# Interface substitutions in a minibinder against a cupin type-2 domain protein from *Meiothermus*

## The starting complex

Target, the cupin type-2 domain-containing protein from *Meiothermus* sp. Pnk-1: MEVFRLKYPSAPERVLSLLELEPEQWAGLKMGTVRLNKGEWVPLEGYSKHEQHELSVILSGGLEVECAGEQSMLQAGEVSLIPAGEEHRARATEDTELIWFWFGRVERVSEEDV

Starting binder, a 78-residue minibinder: SSRRERMSFRTAGGESAEVEIEERGDRLDIHIVLGNWSREKYLAVLLALEILAVLEPRDVRVIVEYEGETVTLSRTRQ

The predicted pose of the binder on its target:
Amino acid sequence: MEVFRLKYPSAPERVLSLLELEPEQWAGLKMGTVRLNKGEWVPLEGYSKHEQHELSVILSGGLEVECAGEQSMLQAGEVSLIPAGEEHRARATEDTELIWFWFGRVERVSEEDV
Amino acid sequence: SSRRERMSFRTAGGESAEVEIEERGDRLDIHIVLGNWSREKYLAVLLALEILAVLEPRDVRVIVEYEGETVTLSRTRQ
Repeated sequence: MEVFRLKYPSAPERVLSLLELEPEQWAGLKMGTVRLNKGEWVPLEGYSKHEQHELSVILSGGLEVECAGEQSMLQAGEVSLIPAGEEHRARATEDTELIWFWFGRVERVSEEDV
Repeated sequence: SSRRERMSFRTAGGESAEVEIEERGDRLDIHIVLGNWSREKYLAVLLALEILAVLEPRDVRVIVEYEGETVTLSRTRQ
């Protein structure tokens, strides 16, 4: 999991780029929201895994996120990137709202078709 | 052919967003209108969209409207 801390550009710049990755695979874009009460998990049980990258913007509250065996704490104003194919789950440490984006994916190595 | 999707949401804090996404072959257009967002959270959304634009394999154009201001982020793949 990649965690990006909010930093503001210095004038005259309007946008600060935190990550540059070369896109490898075409995919549709999806966007949505999450609303969790304190102590709730997403997913409810186990872990999620999907072939899209997932960006999340924490609008309020906080999350403890497990991704590929690593834990990170997120607060309002922070952005996370869960790379495609990584197992993840999260628990709200407070009542939490976020927006998320699913997009792109990493091209798979052909040996996985054995 | 093209596909257009629209969504809107409102947070418990009263922030609102209207989002329109249009897919046209090798181009992705995203238009977002934000209402009642703090500047800090608005900049977080811009950061997320910058990251999305870097990772998106298609040509991308993002227009974000915030408190009467418009920011355009775009990337054309060579």

The binder covered a largely greasy face of the target, built mostly from strands and bordered by loops that carry several glutamates. Its first strand lay near the target's Met31, Thr33 and Ile99, and the backbone of Arg10 hydrogen-bonded to the target's Arg35. Strands 2 and 3 rested against the target's Leu29 and Met31. Helix 1 pressed a row of aliphatic side chains onto the target's Leu55, Val79, Leu81, Phe101 and Phe103, and the loop after it reached the target's Trp26. All structures and outcomes here are computed: a structure prediction model's score for the interface, not a laboratory assay, decided how each candidate compared with the current lead.

## Helix 1 and the paired strands

The first candidate combined Ile51Val/Leu73Phe. Ile51, on helix 1, packed against the target's Phe4 and Leu55, while Leu73, on strand 5, had no steady target contact. The pair was predicted to bind more weakly, and the starting design remained the current lead. The model gave no reliable placement for either new side chain. Valine is smaller than isoleucine and may have filled the site less well, but the two effects cannot be separated.

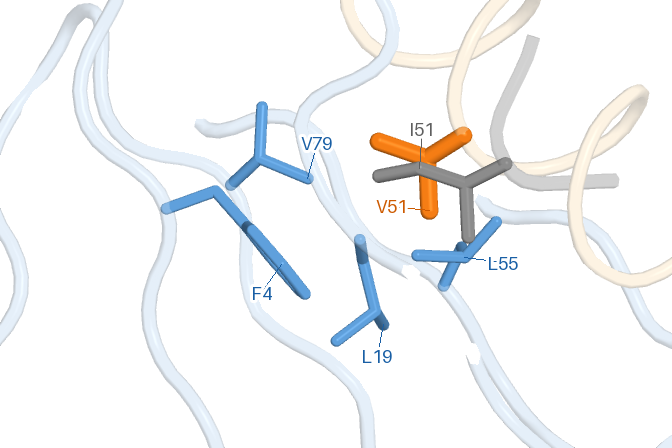
Close-up of Ile51Val, with the old side chain in gray, the new one in orange and the target's Phe4, Leu19, Leu55 and Val79 in blue. Here and below, any dashes link polar atoms that lie close in one sampled model; the description keeps to bonds found in a majority of the models.

Met7Phe/Phe9Arg changed two strand 1 residues. Met7 packed on the target's Met31, and Phe9 on the target's Thr33 and Ile99. Predicted affinity fell, so the lead stood. No dependable pose emerged. A likely contributor is the charge that arginine would bring to a mostly greasy patch, though the pair does not show which substitution did the harm.

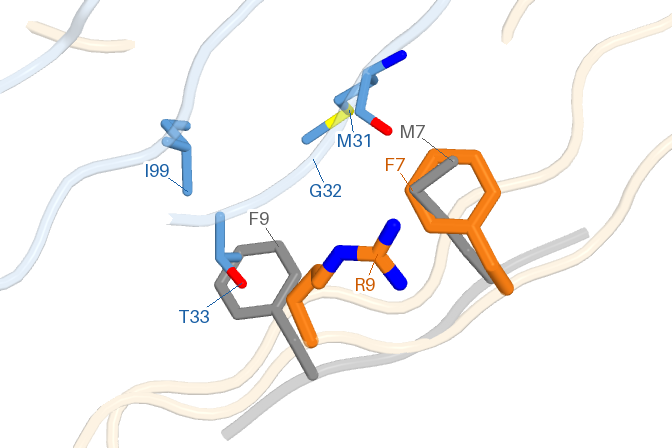
Close-up of Met7Phe/Phe9Arg, laid onto the earlier design's pose, with the target's Met31, Gly32, Thr33 and Ile99.

Leu28Asp altered strand 3, where Leu28 packed on the target's Leu29. This candidate was predicted to bind more weakly and was set aside. Its interface could not be placed with confidence, but a charged aspartate is probably a poor partner for a leucine.

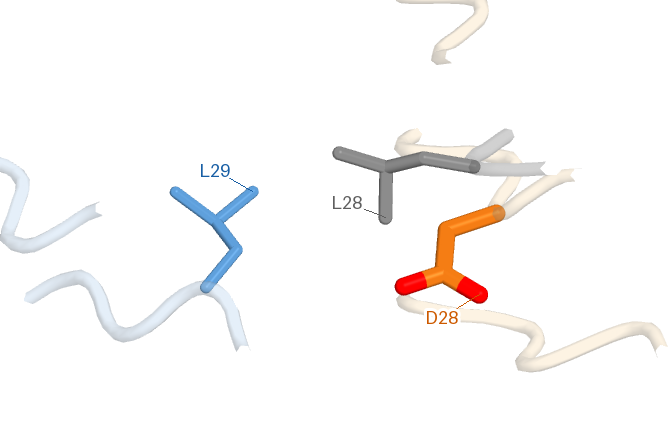
Close-up of Leu28Asp, laid onto the earlier design's pose, with the target's Leu29.

## The loop after strand 1, the helix and its far end

Ala12Ser fell in the loop after strand 1, where the backbone of Ala12 hydrogen-bonded to the target's Glu97. The substituted binder was predicted to bind more tightly and became the current lead. The backbone bond persisted, the serine side chain added its own hydrogen bond to Glu97, and the neighboring Thr11 came to pack on that glutamate as the pose shifted. The added polar contact plausibly accounts for the gain.

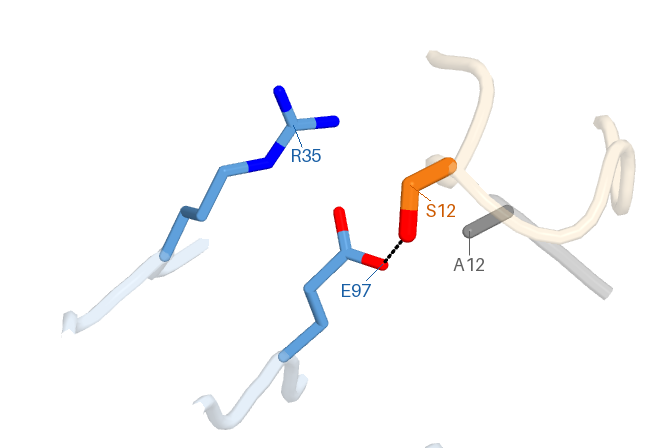
Close-up of Ala12Ser with the target's Arg35 and Glu97.

Ala44Leu placed a larger side chain on helix 1, at a point where Ala44 packed on the target's Gly77. Predicted affinity fell, and the lead was unchanged. The new leucine had no trustworthy position; its extra bulk may not fit where the helix runs close to the glycine.

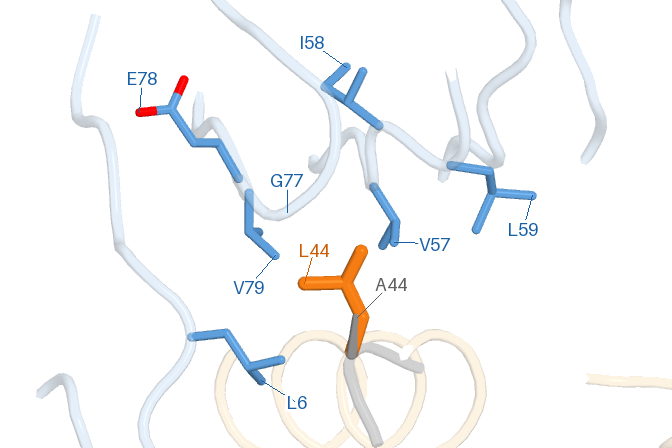
Close-up of Ala44Leu with the target's Leu6, Val57, Ile58, Leu59, Gly77, Glu78 and Val79.

Arg6Lys exchanged one positive side chain for another on strand 1, at a position without a steady target contact. It was predicted to bind more weakly and was not kept. The model settled on no clear pose, and the contacts do not explain the loss.

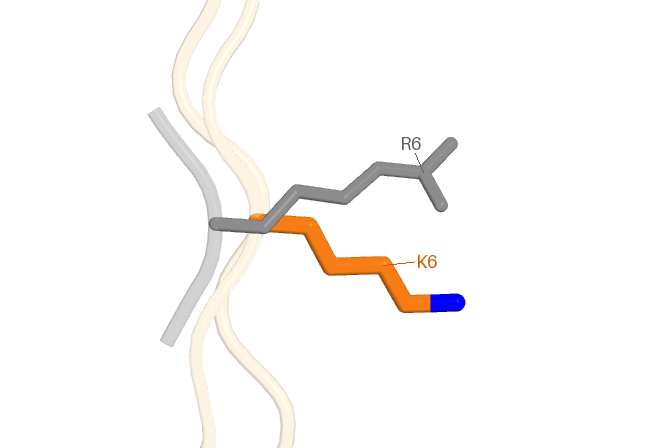
Close-up of Arg6Lys, laid onto the earlier design's pose, with no target residue close enough to be drawn.

Arg58Leu changed the loop after helix 1, where Arg58 only grazed the target's Trp26, Ala27, Gly28 and Leu29. The result was weaker predicted binding, and the lead held its place. With the leucine's pose uncertain, the cause is open, though losing arginine's charge and hydrogen-bonding ability may have mattered.

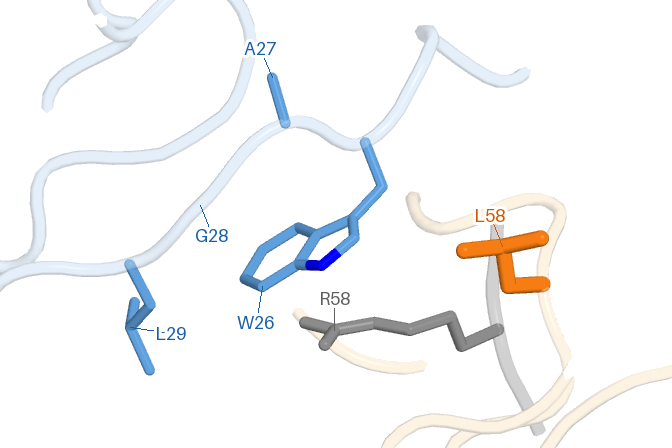
Close-up of Arg58Leu with the target's Trp26, Ala27, Gly28 and Leu29.

## Strand 1 and the loop at residue 56

Phe9Leu trimmed the strand 1 aromatic that packed on the target's Met31, Thr33 and Ile99. Predicted affinity fell, and phenylalanine stayed. The leucine could not be placed confidently, but a smaller, non-aromatic side chain would probably cover less of this patch.

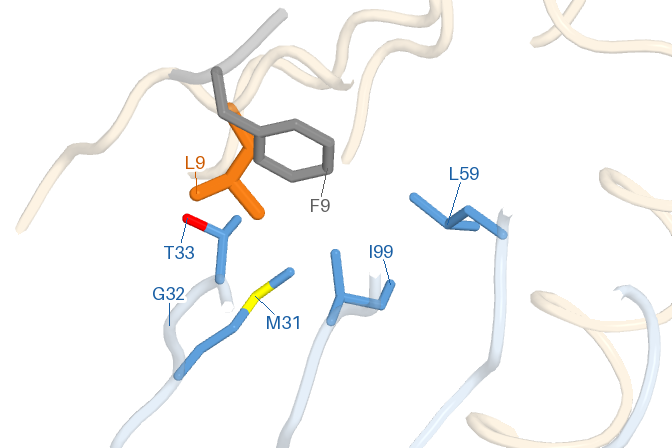
Close-up of Phe9Leu, laid onto the earlier design's pose, with the target's Met31, Gly32, Thr33, Leu59 and Ile99.

Arg6Lys/Glu56Phe returned to position 6, still without a steady target contact, and also changed Glu56, which lightly touched the target's Trp26 and Phe103 from the loop after helix 1. The double substitution was predicted to bind more tightly and became the current lead. Lys6 still made no steady contact, whereas Phe56 packed on the target's Leu29 and Phe103; the pose shifted, and Leu28 gained packing on Trp26. Since Arg6Lys alone had lowered predicted affinity against the same lead, the aromatic at position 56 is the likelier source of the gain, although it was not tested alone.

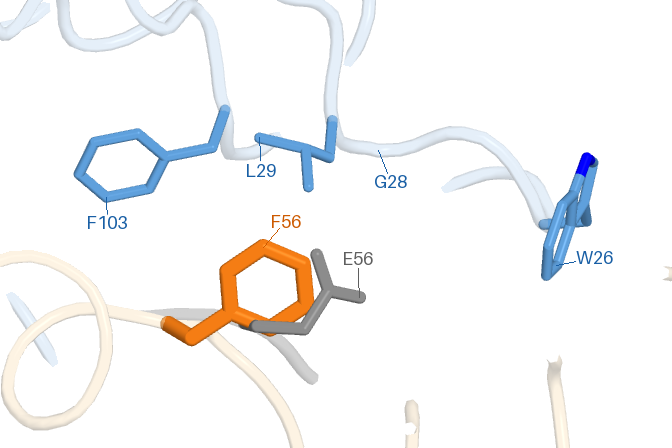
Close-up of Glu56Phe with the target's Trp26, Gly28, Leu29 and Phe103.

Met7Ala/Ile21Val made two side chains smaller: Met7, which packed on the target's Met31 from strand 1, and Ile21, which packed on the target's Leu29 from strand 2. Predicted affinity rose, and both substitutions were carried forward. Ala7 had no steady contact, Val21 kept its packing on Leu29, and Leu28 now packed on Leu29 as well. Less bulk may have let the strands settle more closely, but credit cannot be divided between the two.

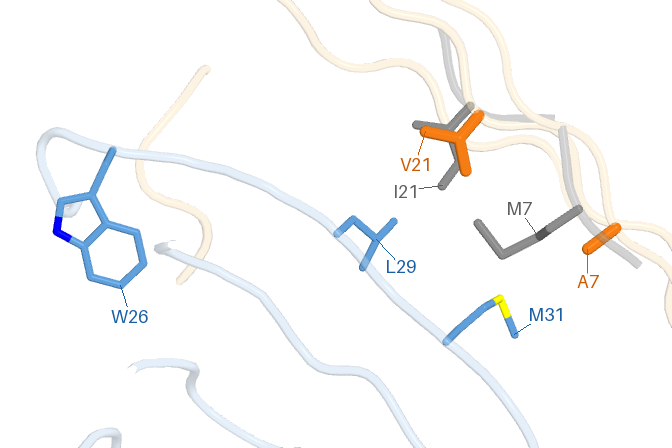
Close-up of Met7Ala/Ile21Val with the target's Trp26, Leu29 and Met31.

## Helix 1 and strand 1 revisited

Ala44Gln tested a longer, polar side chain against the target's Gly77, on which Ala44 packed. This candidate was predicted to bind more weakly, so alanine was retained. Gln44 touched both Val57 and Gly77 of the target, and Trp37 gained Ile99, but the pose shifted and Leu43 and Pro57 lost their packing on the target's Leu6 and Glu24. As with leucine here, the added size probably disturbed a close fit.

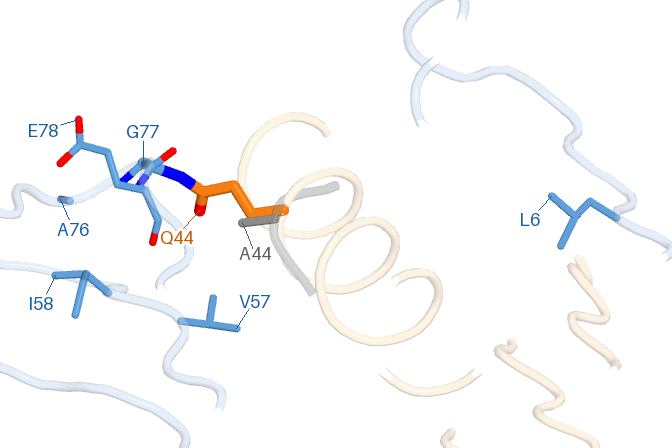
Close-up of Ala44Gln with the target's Leu6, Val57, Ile58, Ala76, Gly77 and Glu78.

Phe9Tyr kept the aromatic ring but added a hydroxyl, at the position packing on the target's Met31, Thr33 and Ile99. Predicted affinity fell by a large margin, and the lead did not change. No firm pose was found for the tyrosine. Burying a polar hydroxyl against the greasy residues may be costly.

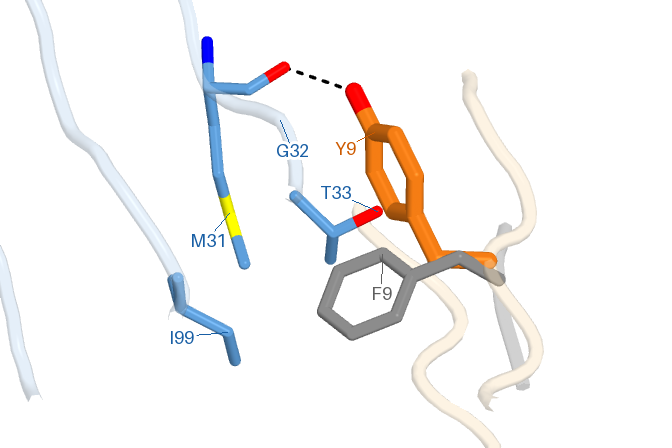
Close-up of Phe9Tyr with the target's Met31, Gly32, Thr33 and Ile99.

Glu40Arg/Leu49Met changed two helix 1 residues: Glu40, which packed on the target's Tyr8, and Leu49, which packed on the target's Phe101. The pair was predicted to bind more tightly and became the current lead. Arg40 had no steady contact and Met49 stayed on Phe101. As the pose shifted, Ala7 gained the target's Leu18 and Leu19, and Phe9 gained Leu18, while Leu43 lost Leu6 and Tyr8 and Leu52 lost Phe101. The new strand 1 packing may have helped, but the contacts do not show which substitution was responsible.

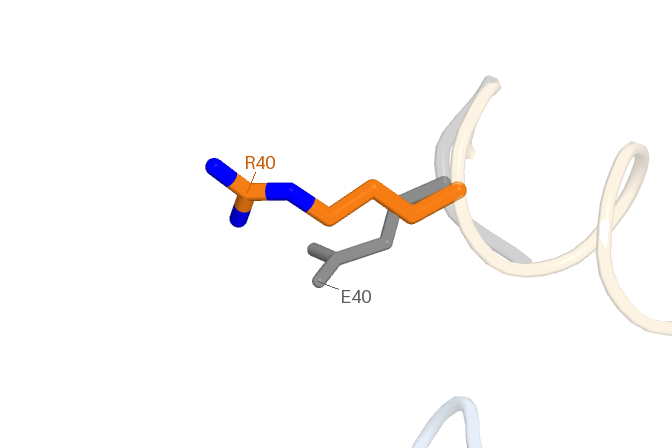
Close-up of Glu40Arg, with the old binder laid onto the new pose and no target residue close enough to be drawn.

## Strands 2 and 3 and the loop at residues 57 and 58

Leu28Ile rearranged a greasy side chain on strand 3 that packed on the target's Trp26 and Leu29. Predicted affinity was essentially unchanged, and the lead kept its leucine. Ile28 packed instead on the target's Leu21. The two side chains are equal in size and similarly greasy, which may be why one contact could stand in for the others.

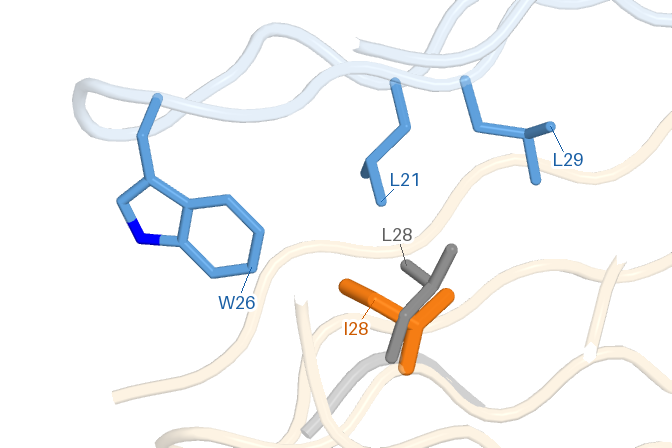
Close-up of Leu28Ile with the target's Leu21, Trp26 and Leu29.

Pro57Met/Arg58Leu replaced neighbors in the loop after helix 1. Pro57 packed on the target's Ala27 and Gly104; Arg58 packed on the target's Trp26 and its side chain hydrogen-bonded to the backbone of the target's Gln25. The pair was predicted to bind more weakly and was dropped. Met57 found no steady contact, Leu58 kept only Trp26, and Val19 lost its packing on the target's Leu19. Loss of arginine's hydrogen bond is a plausible part of the cause, since Arg58Leu alone had also done worse, but the share due to Met57 is unknown.

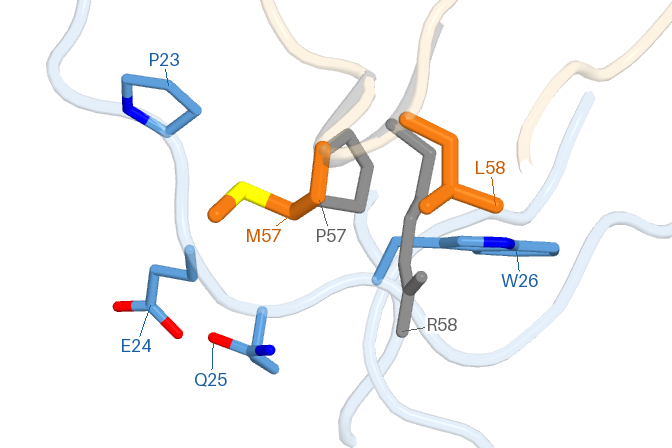
Close-up of Pro57Met/Arg58Leu, with the old binder laid onto the new pose and the target's Pro23, Glu24, Gln25 and Trp26.

Arg3Met/Glu22Val removed two charges from the binder. The side chain of Arg3, in the leading loop, hydrogen-bonded to the backbone of the target's own Glu22; the binder's Glu22, on strand 2, had no steady target contact. The candidate was predicted to bind about as well as the lead, which was left as it was. Neither new residue made a steady contact. The bond from Arg3 may have contributed little, or the second substitution may have offset its loss.

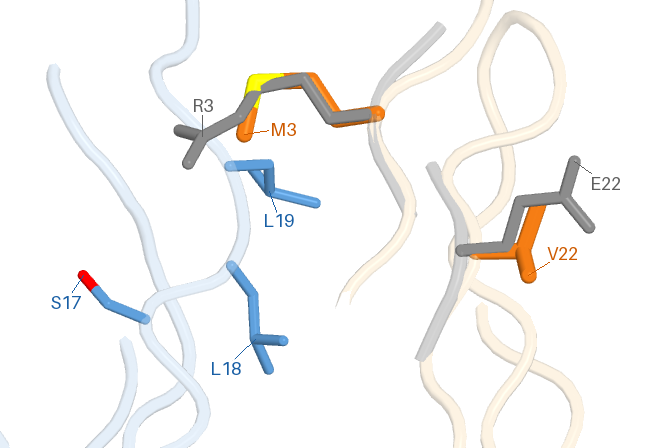
Close-up of Arg3Met/Glu22Val, with the old binder laid onto the new pose and the target's Ser17, Leu18 and Leu19.

Glu23Met changed a strand 2 residue that both packed on and hydrogen-bonded to the target's Trp26. Predicted affinity rose, and methionine entered the lead. Met23 only brushed the target's Leu21, while Lys6 gained packing on the target's Phe4 and Pro57 on Trp26. Methionine's greasy character may suit this neighborhood better than a charge, though the contacts do not fully explain a gain that came despite a lost hydrogen bond.

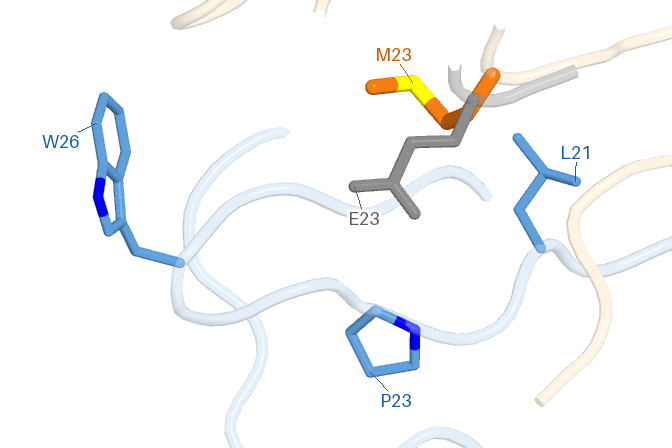
Close-up of Glu23Met with the target's Leu21, Pro23 and Trp26.

## The final complex

The Glu23Met candidate was the best overall, with a confidently predicted interface and far tighter predicted binding than the starting design. It carried Arg6Lys, Met7Ala, Ala12Ser, Ile21Val, Glu23Met, Glu40Arg, Leu49Met and Glu56Phe.

Final binder: SSRREKASFRTSGGESAEVEVEMRGDRLDIHIVLGNWSRRKYLAVLLAMEILAVLFPRDVRVIVEYEGETVTLSRTRQ

In this model, Arg40 hydrogen-bonded to the backbone of the target's Ala76, and Arg4 formed a salt bridge with the target's Glu2. The binder's Glu20 and Asp26 sat near the target's Glu2 and Glu24, respectively, placing like charges close together.

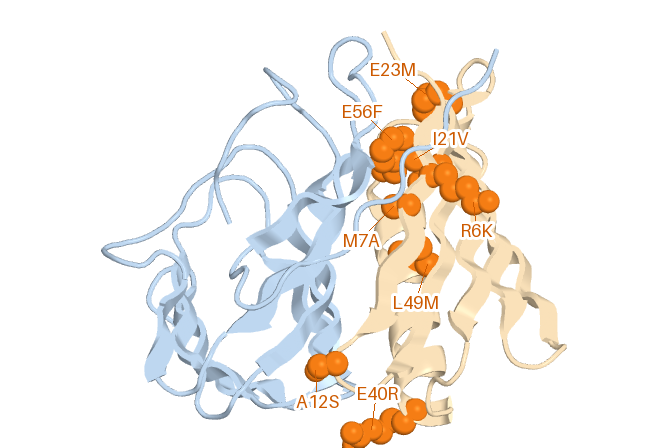
The whole final complex, with the target in pale blue, the binder in pale orange and the side chains that differ from the start as orange spheres.

## What this target wants from a binder

The predictions favor a greasy core with a few well-placed polar contacts at its edge. Position 9 was the most sensitive spot tested: phenylalanine was preferred over leucine and, by a wide margin, over tyrosine, and arginine also did worse, though only alongside another change. Position 28 accepted leucine or isoleucine but not aspartate. On helix 1, position 44 called for a small alanine beside the target's Gly77, since both leucine and glutamine lowered predicted affinity. The aliphatic residues at 47, 51, 52 and 55 completed the greasy helix face, although only position 51 was tested, and only in a pair.

At the edges, a serine at 12 suited the target's Glu97, and arginine at 58 was favored over leucine. An aromatic at 56 probably helped, next to the target's Phe103. Smaller side chains at 7 and 21, and the changes at 40 and 49, were favored only as pairs, so their separate values remain open. Methionine was favored over glutamate at 23.

The predictions advise against charge or added polarity in the greasy center and against bulk beside Gly77. Acidic residues near the target's glutamates also look unfavorable on charge grounds; replacing the binder's Glu20 or Asp26 remains an untested idea.